The starting design is a nanobody set against a mostly helical patch of a DUF2281 domain-containing protein from the Bacteroidota/Chlorobiota group. All structures and changes in binding described here are computed predictions, not experimental observations.

Target: MTRAEQTRLFEDLAPLQVRMSPKDGETFAALLQRHKDEEELDAHSSERLRQLHSAYKPAKNRQELELLWQKIASGRKDVS

Starting nanobody: QVQLVESGGGLVQAGGSLRLSCAASGRGLSLYVFGWFRQAPGKEREFVAAISWSGGFPYYADSVKGRFTISRDNAKNTVYLQMNSLKPEDTAVYYCAASDAYYGVGSASTYDYWGQGTQVTVSS

This is the structural model for those sequences.
């Protein structure tokens, strides 16, 4: 996957990290660390990232993103 | 990894305005939350404001809501704090901070990277 696509998927998923299951959270955290180290993800890891993106259905508009931000910024781990 | 340099501090009269800048350098900056903290002599470091990753959503301490505005310019990798209606109690060293954590951004312990600080002095 391109660097731009990889960056977009991480930006979409970052606010949803608090909603992830423990196992998905571990997977995301490991992929995020590789992304911060500027690694290009291999095909398997890229597919795992796409699967997370599909499963957690990132917010579709800024109003949804802002509401999520206010929750996570305060330190609340609401799953809704 | 991430380096932060604050600027724009100075002496200003009460009721005045000042704009702080935080120049960030490093890798993966679009995923970082950036925050402003301040510390007055003899007091603990206090949260002021944070701004989310590249989406740019703000979060403010109650003491500065309506007076301060945080923003980021991703093309310049710079975070700004516009401070209006300044009061003597706003006098402090202001620190820029960065974290890739996505919750609890009002806590100094959330932030891994810190600038050296810039002094803001508000005279009565």
């Amino acid at each position: 996957m391109t660097r731009a696509e990889q960056t977009r998927l991480f930006e979409d998923l970052a606010p949803l990290q608090v909603r992830m299951s423990p196992k998905d959270g571990e997977t995301f955290a490991a992929l995020l660390q590789r992304h911060k180290d500027e690694e290009e993800l291999d095909a398997h890891s890229s597919e795992r990232l796409r699967q997370l993106h599909s499963a957690y259905k990132p917010a579709k508009n800024r109003q949804e993103l802002e509401l999520l931000w206010q929750k996570i910024a305060s330190g609340r781990k609401d799953v809704s | 990894q991430v380096q932060l340099v604050e600027s724009g501090g100075g002496l200003v009269q009460a009721g005045g305005s000042l704009r702080l800048s935080c120049a960030a350098s490093g890798r993966g900056l679009s995923l970082y939350v950036f925050g402003w903290f301040r510390q007055a002599p003899g007091k603990e470091r206090e949260f002021v404001a944070a701004i989310s990753w590249s989406g740019g959503f703000p979060y403010y301490a109650d003491s500065v809501k309506g007076r301060f505005t945080i923003s980021r310019d991703n093309a310049k990798n710079t975070v700004y704090l516009q401070m209006n209606s300044l009061k003597p109690e706003d006098t402090a060293v202001y620190y820029c901070a960065a974290s890739d954590a996505y919750y609890g951004v009002g806590s100094a312990s959330t932030y891994d990277y810190w600038g050296q600080g810039t002094q803001v002095t508000v005279s009565s």

Residues are numbered sequentially along each chain, not by an antibody scheme. The binder's CDR1 loop lies against target Phe10, Glu11, His35 and Glu38. CDR2 gathers around target Trp69 and its neighbours, while CDR3 reaches Ala14, Lys36, Ile72, Ala73 and Lys77. Each variant is built on and compared with the baseline, the highest-ranked design so far.

## Variant 1: position 57

F57S, in CDR2, gives a predicted loss. The binder's Phe57 rests against target Arg62, Leu65, Glu66 and Trp69, and its backbone hydrogen-bonds to Trp69. With serine, the complex has no reliable pose, probably because such a small, polar side chain cannot cover this surface.

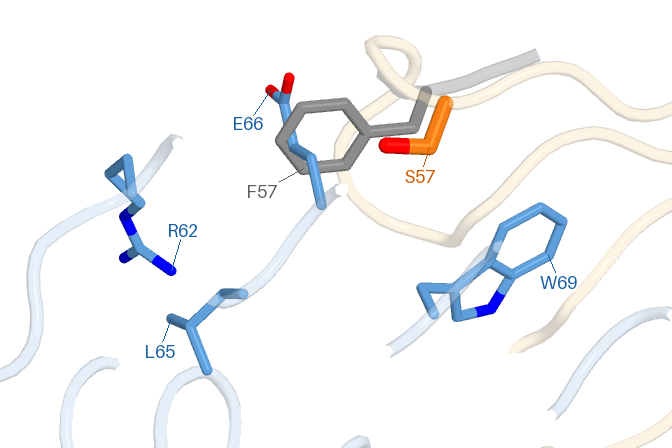
F57S beside target Arg62, Leu65, Glu66 and Trp69, with the old side chain gray, the new one orange and target residues blue. These views use one predicted model apiece and draw its polar contacts as dashes; the text follows the consensus of the predictions, so the two can differ.

## Variant 2: position 59

Y59E, also in CDR2, ranks lower. The binder's Tyr59 lies against target Trp69, Ala73 and Ser74. Glutamate leaves the docking uncertain, and its charge seems a poor substitute for a ring on this uncharged patch.

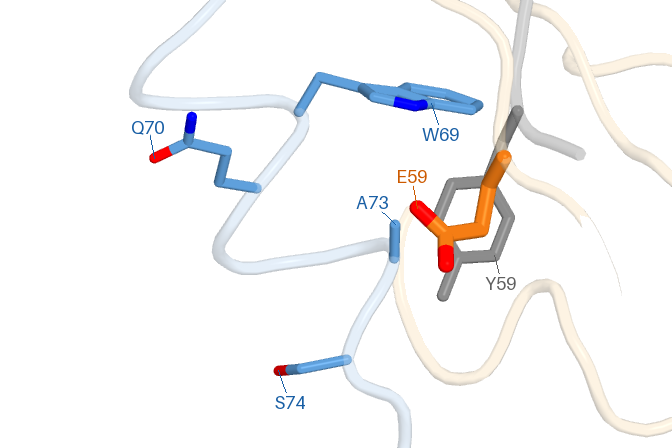
Y59E with target Trp69, Gln70, Ala73 and Ser74.

## Variant 3: position 100

D100P, in CDR3, is predicted to be harmful. The binder's Asp100 forms a salt bridge with target Lys36, whereas the proline variant cannot be placed dependably. Proline offers lysine no polar side chain and restricts the backbone, and either could matter.

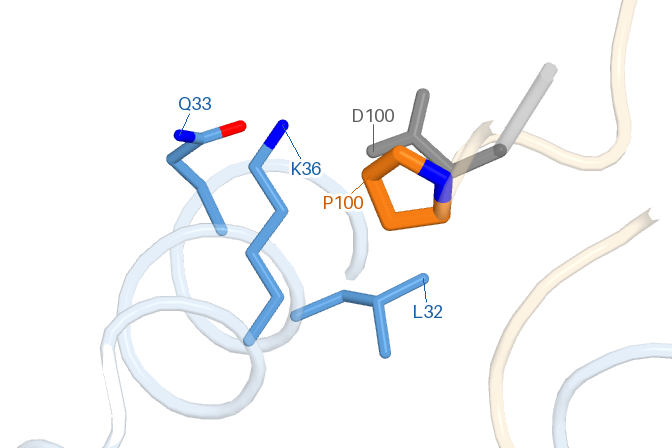
D100P near target Leu32, Gln33 and Lys36.

## Variant 4: positions 57, 100 and 102

F57D, D100Y and Y102M together come out behind in the prediction. They remove the ring beside target Leu65 and Trp69, the salt bridge to Lys36, and the CDR3 tyrosine touching Ala14. No convincing pose emerges, and the replacements cannot be judged separately.

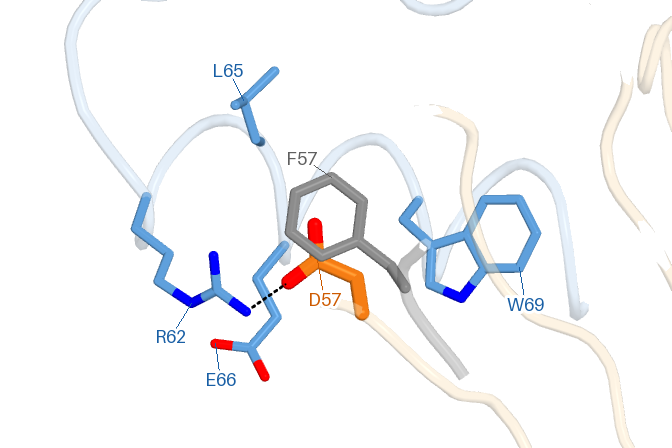
F57D among target Arg62, Leu65, Glu66 and Trp69.

## Variant 5: position 52

S52M, in CDR2, brings a large predicted gain. The binder's Ser52 touches target Trp69; methionine keeps that contact and extends to Leu65. Binder Gly104 also gains a backbone hydrogen bond with target Ala73. The longer, flexible, nonpolar side chain probably fills hydrophobic space that serine leaves open. Met52 joins the baseline.

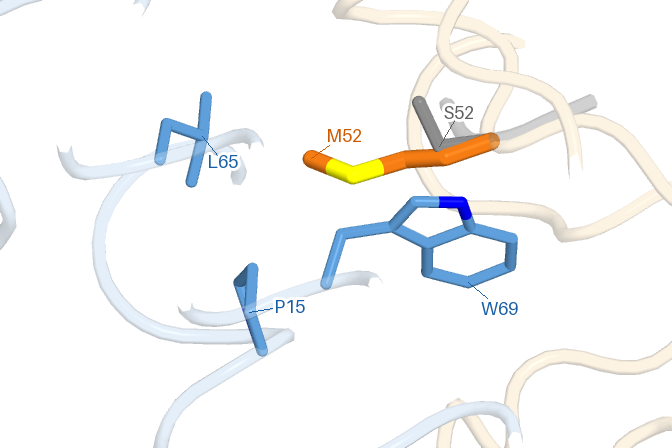
S52M with target Pro15, Leu65 and Trp69.

## Variant 6: positions 54, 57 and 59

With S54T, F57W and Y59D, all in CDR2, the modelled interface deteriorates sharply. In the baseline, binder Ser54 touches target Glu11, while Phe57 and Tyr59 flank Trp69. The variant has no trustworthy placement. Extra bulk at 57 and charge at 59 are both plausible causes, but neither is isolated.

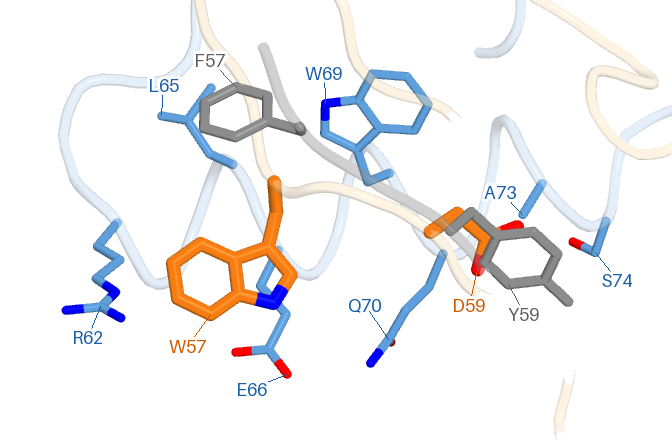
F57W and Y59D along target Arg62, Leu65, Glu66, Trp69, Gln70, Ala73 and Ser74.

## Variant 7: position 100

D100T is predicted to be helpful. In place of the salt bridge, the binder's Thr100 hydrogen-bonds to target Lys36 and packs against it, while its backbone bonds to Gln17. Lysine has a hydrocarbon stem as well as a charged tip, and threonine's methyl and hydroxyl may suit both. Thr100 is carried forward alongside Met52.

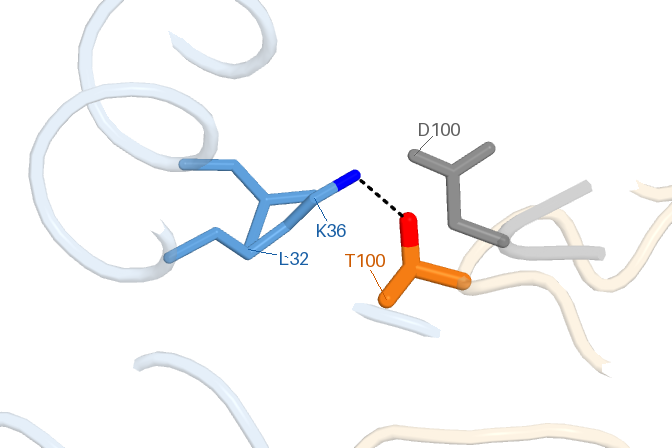
D100T beside target Leu32 and Lys36.

## Variant 8: position 51

I51V, in CDR2, yields a predicted loss. Both side chains only graze target Trp69. Elsewhere, binder Phe57 and Pro58 lose their backbone hydrogen bonds to Trp69, Tyr102 gains one, and Tyr103 leaves target Val18. The effect seems indirect, perhaps through weaker support for the loop.

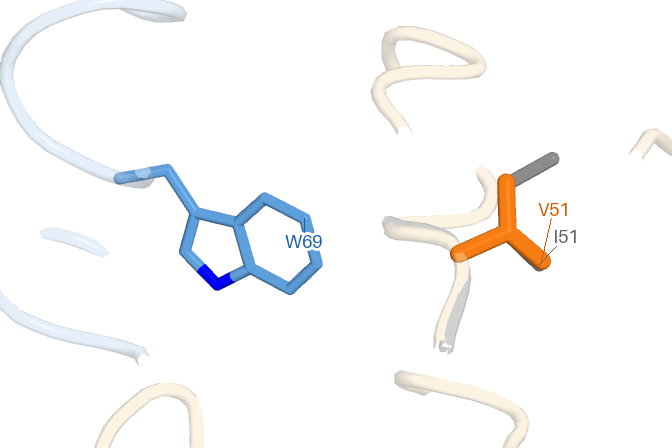
I51V near target Trp69.

## Variant 9: position 112

D112Q, in CDR3, is predicted to be harmless, ranking about level with the baseline. Aspartate and glutamine alike merely brush target Lys36, so the charge here appears to contribute little. The baseline keeps Asp112.

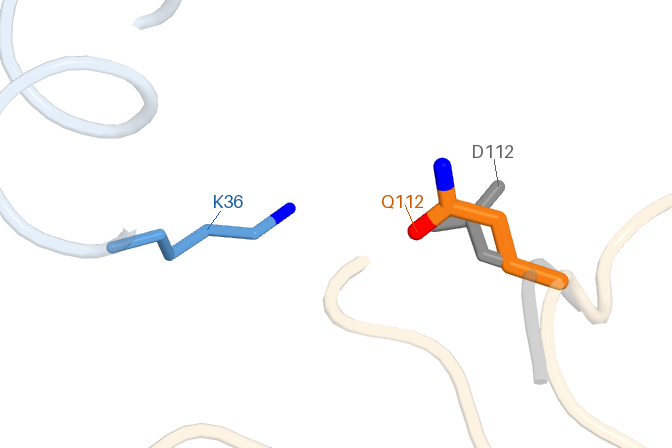
D112Q near target Lys36.

## Variant 10: positions 32, 59 and 102

Y32R, Y59F and Y102V rank far lower as a set. The binder's Tyr32, in CDR1, skims target Lys36; Tyr59 covers Trp69, Ala73 and Ser74; and Tyr102 by now meets Ala14, Pro15 and Trp69. The variant's pose is unresolved. Arginine near lysine, a missing hydroxyl and a smaller side chain could each contribute.

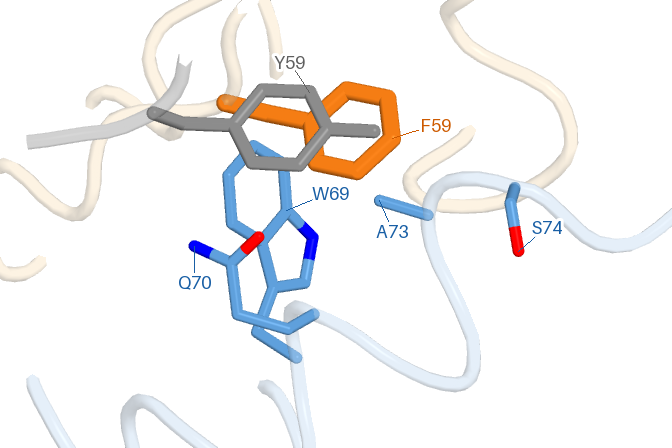
Y59F with target Trp69, Gln70, Ala73 and Ser74.

## Variant 11: position 50

A50Y, in CDR2, causes a large predicted loss. The binder's Ala50 sits just within reach of target Trp69, and with tyrosine no credible complex is modelled. The likely reason is that this apparent gap is too small for a ring.

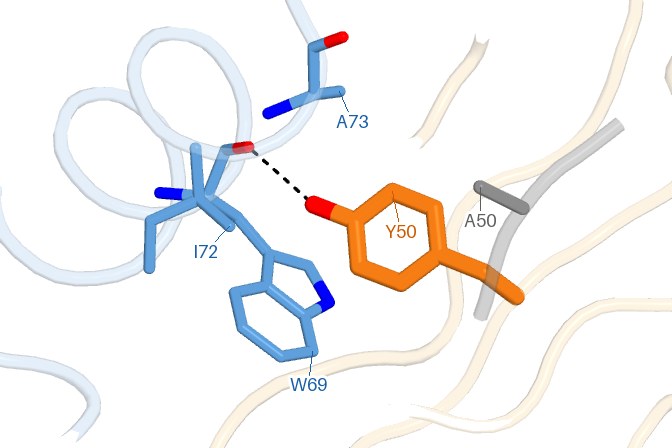
A50Y beside target Trp69, Ile72 and Ala73.

## Variant 12: positions 100, 103 and 105

T100E, Y103M and V105I, all in CDR3, come out far behind in the prediction. Binder Glu100 restores a salt bridge to target Lys36 but lacks threonine's backbone bond to Gln17. Met103 retains target Val18 and Ile72, yet gives up tyrosine's contacts with Gly75, Arg76 and Lys77, including a hydrogen bond to the Gly75 backbone.

Binder Ile105 still meets target Trp69 and Ala73 but loses the backbone bond to Ala73, as Gly104 does with Ile72. Binder Ser54 picks up contact with target Glu11. The lost hydrogen bonds may well outweigh the recovered charge pair.

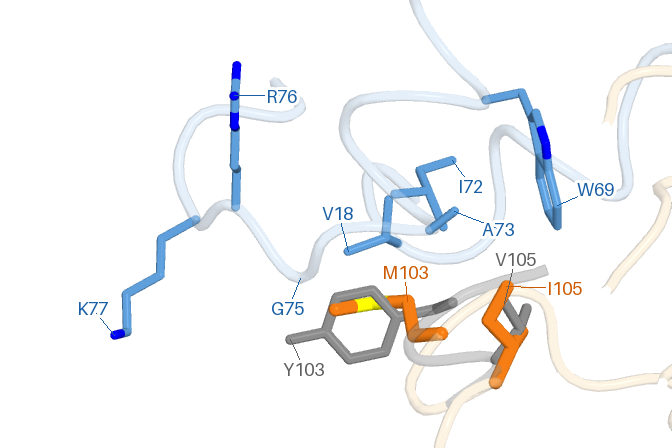
Y103M and V105I with target Val18, Trp69, Ile72, Ala73, Gly75, Arg76 and Lys77.

## Variant 13: positions 27, 30 and 103

R27F, S30L and Y103E make the modelled interface deteriorate severely. In CDR1, Phe27 touches target His35 and Glu38 but cannot form arginine's salt bridge to Glu38. Leu30 trades a hydrogen bond to target Glu11 for simple contact, and Glu103 keeps only Ile72 among tyrosine's partners.

Binder Met52 also leaves target Leu65, and Phe57 and Pro58 lose their backbone bonds to Trp69. Tyr102 gains such a bond and touches target Gln17. With losses in every loop, no single cause stands out.

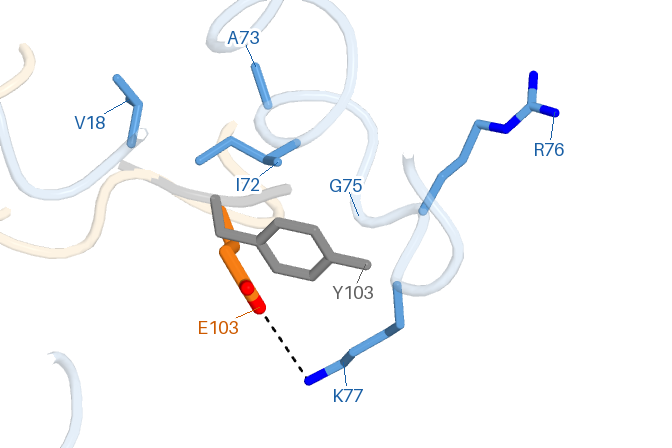
Y103E with target Val18, Ile72, Ala73, Gly75, Arg76 and Lys77.

## Variant 14: position 31

L31R, in CDR1, is predicted to be very harmful. The binder's Leu31 nestles against target Phe10 and Glu11. Although arginine might in principle pair with Glu11, the variant finds no dependable pose, suggesting that compact hydrophobic contact with Phe10 matters more.

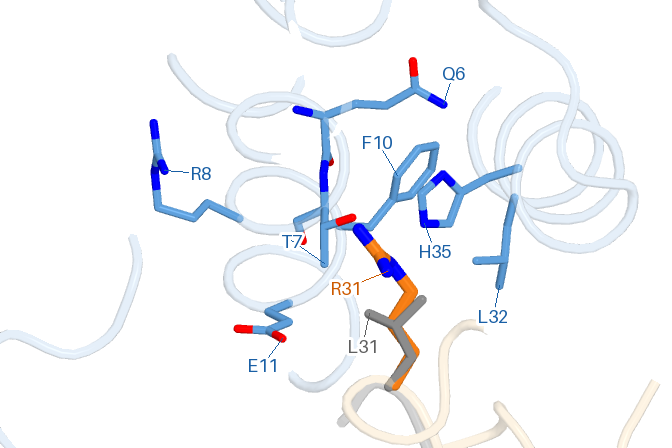
L31R laid onto the earlier design's pose, near target Thr7, Phe10, Glu11, Leu32 and His35.

## Variant 15: positions 57, 100 and 102

F57Y, T100Y and Y102E produce a large predicted loss. They add a hydroxyl to the ring by target Leu65, replace the compact partner of Lys36 with a bulky one, and substitute a charge for the ring against Ala14, Pro15 and Trp69. The docking is too uncertain to show which matters most.

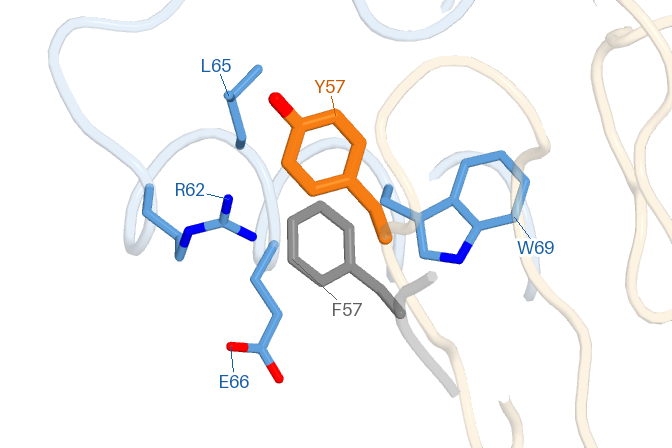
F57Y among target Arg62, Leu65, Glu66 and Trp69.

## Variant 16: position 103

Y103D ranks lower. Aspartate touches only target Ile72, apparently too short to reproduce tyrosine's reach across Val18, Gly75, Arg76 and Lys77. Binder Val105 also loses contact with target Trp69, and backbone bonding to Trp69 again passes from Phe57 and Pro58 to Tyr102. Nearby positive residues are evidently no guarantee that an acid will help.

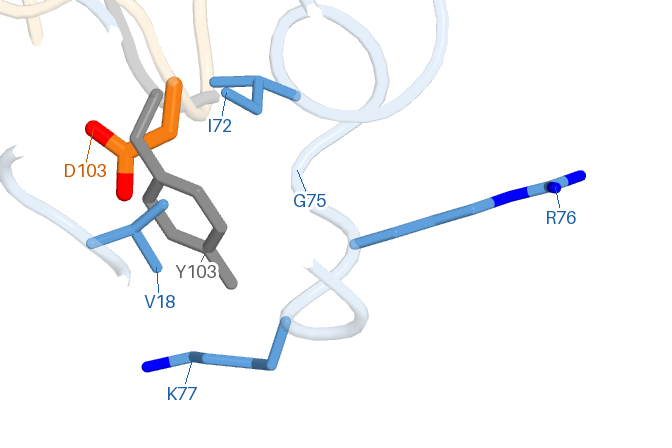
Y103D with target Val18, Ile72, Gly75, Arg76 and Lys77.

## Variant 17: position 58

P58I, in CDR2, falls far behind in the prediction. The binder's Pro58 hydrogen-bonds through its backbone to target Trp69 and Gln70, while the isoleucine variant has no well-defined pose. Proline's rigidity may hold the backbone in the shape those bonds need.

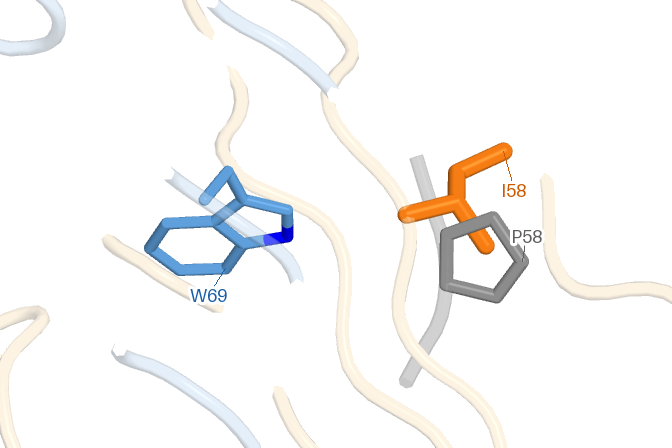
P58I near target Trp69.

## Variant 18: positions 28, 57 and 106

With G28Y, F57L and G106R, the modelled interface improves. In CDR1, Gly28 has no lasting target contact, whereas Tyr28 lies against His35, Lys36 and Glu38 and hydrogen-bonds to Glu38. Leu57 gives up target Arg62 but keeps Leu65, Glu66 and Trp69, including the backbone bond. In CDR3, Gly106 hardly reaches target Ala73, while Arg106 bonds to the backbone of Ala73 and Ser74 and rests on Ser74.

Binder Ala50, Met52 and Thr100 gain contact with target Trp69, Pro15 and Leu32, respectively. Binder Tyr102 leaves Trp69, and Tyr103 leaves Val18 and Ile72. New contacts at the edges plausibly explain the gain, though the credit belongs to the set, and all three replacements are kept.

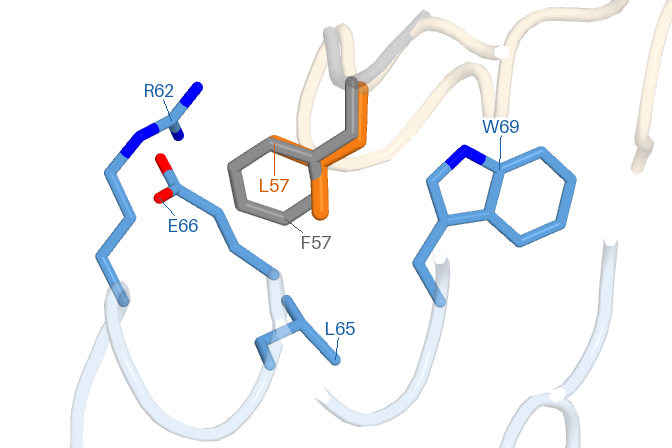
F57L among target Arg62, Leu65, Glu66 and Trp69.

## What the target favors

The best design overall carries G28Y, S52M, F57L, D100T and G106R. It ranks far higher than the start, with a confidently predicted interface.

Final nanobody: QVQLVESGGGLVQAGGSLRLSCAASGRYLSLYVFGWFRQAPGKEREFVAAIMWSGGLPYYADSVKGRFTISRDNAKNTVYLQMNSLKPEDTAVYYCAASTAYYGVRSASTYDYWGQGTQVTVSS

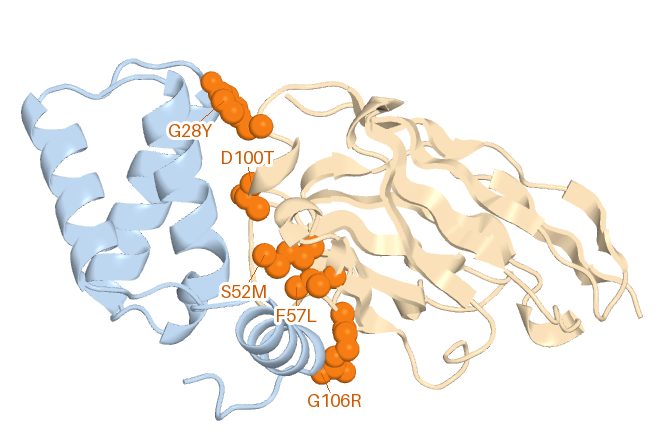
The final complex, with the target pale blue, the binder pale orange and side chains that differ from the start as orange spheres.

The predictions favor a snug, largely nonpolar surround for target Trp69, supplied by binder Val33, Ala50, Met52, Leu57, Tyr59 and Val105. Within and beside it, they favor a small residue at 50, isoleucine at 51, a long hydrophobic side chain at 52, phenylalanine or leucine at 57, proline at 58 and tyrosine at 59. Backbone hydrogen bonds from CDR2 to Trp69 persist in every improved design.

Farther out, they favor binder Leu31 against target Phe10 and a compact hydroxyl-bearing residue at 100 against Lys36. Binder Arg27 and Ser30 provide polar partners for target Glu38 and Glu11, and Tyr102 covers Ala14 and Pro15, though none is tested alone. Tyr28 and Arg106 extend the edges, with support only as part of a combination. Tyrosine is preferred at 103, although its contacts recede in the final model.

The predictions argue against bulk at 50, serine at 57, proline at 100, and charge at 31, 59 or 103. On this target, close fit and preserved loop shape appear to count for more than simply placing opposite charges near each other.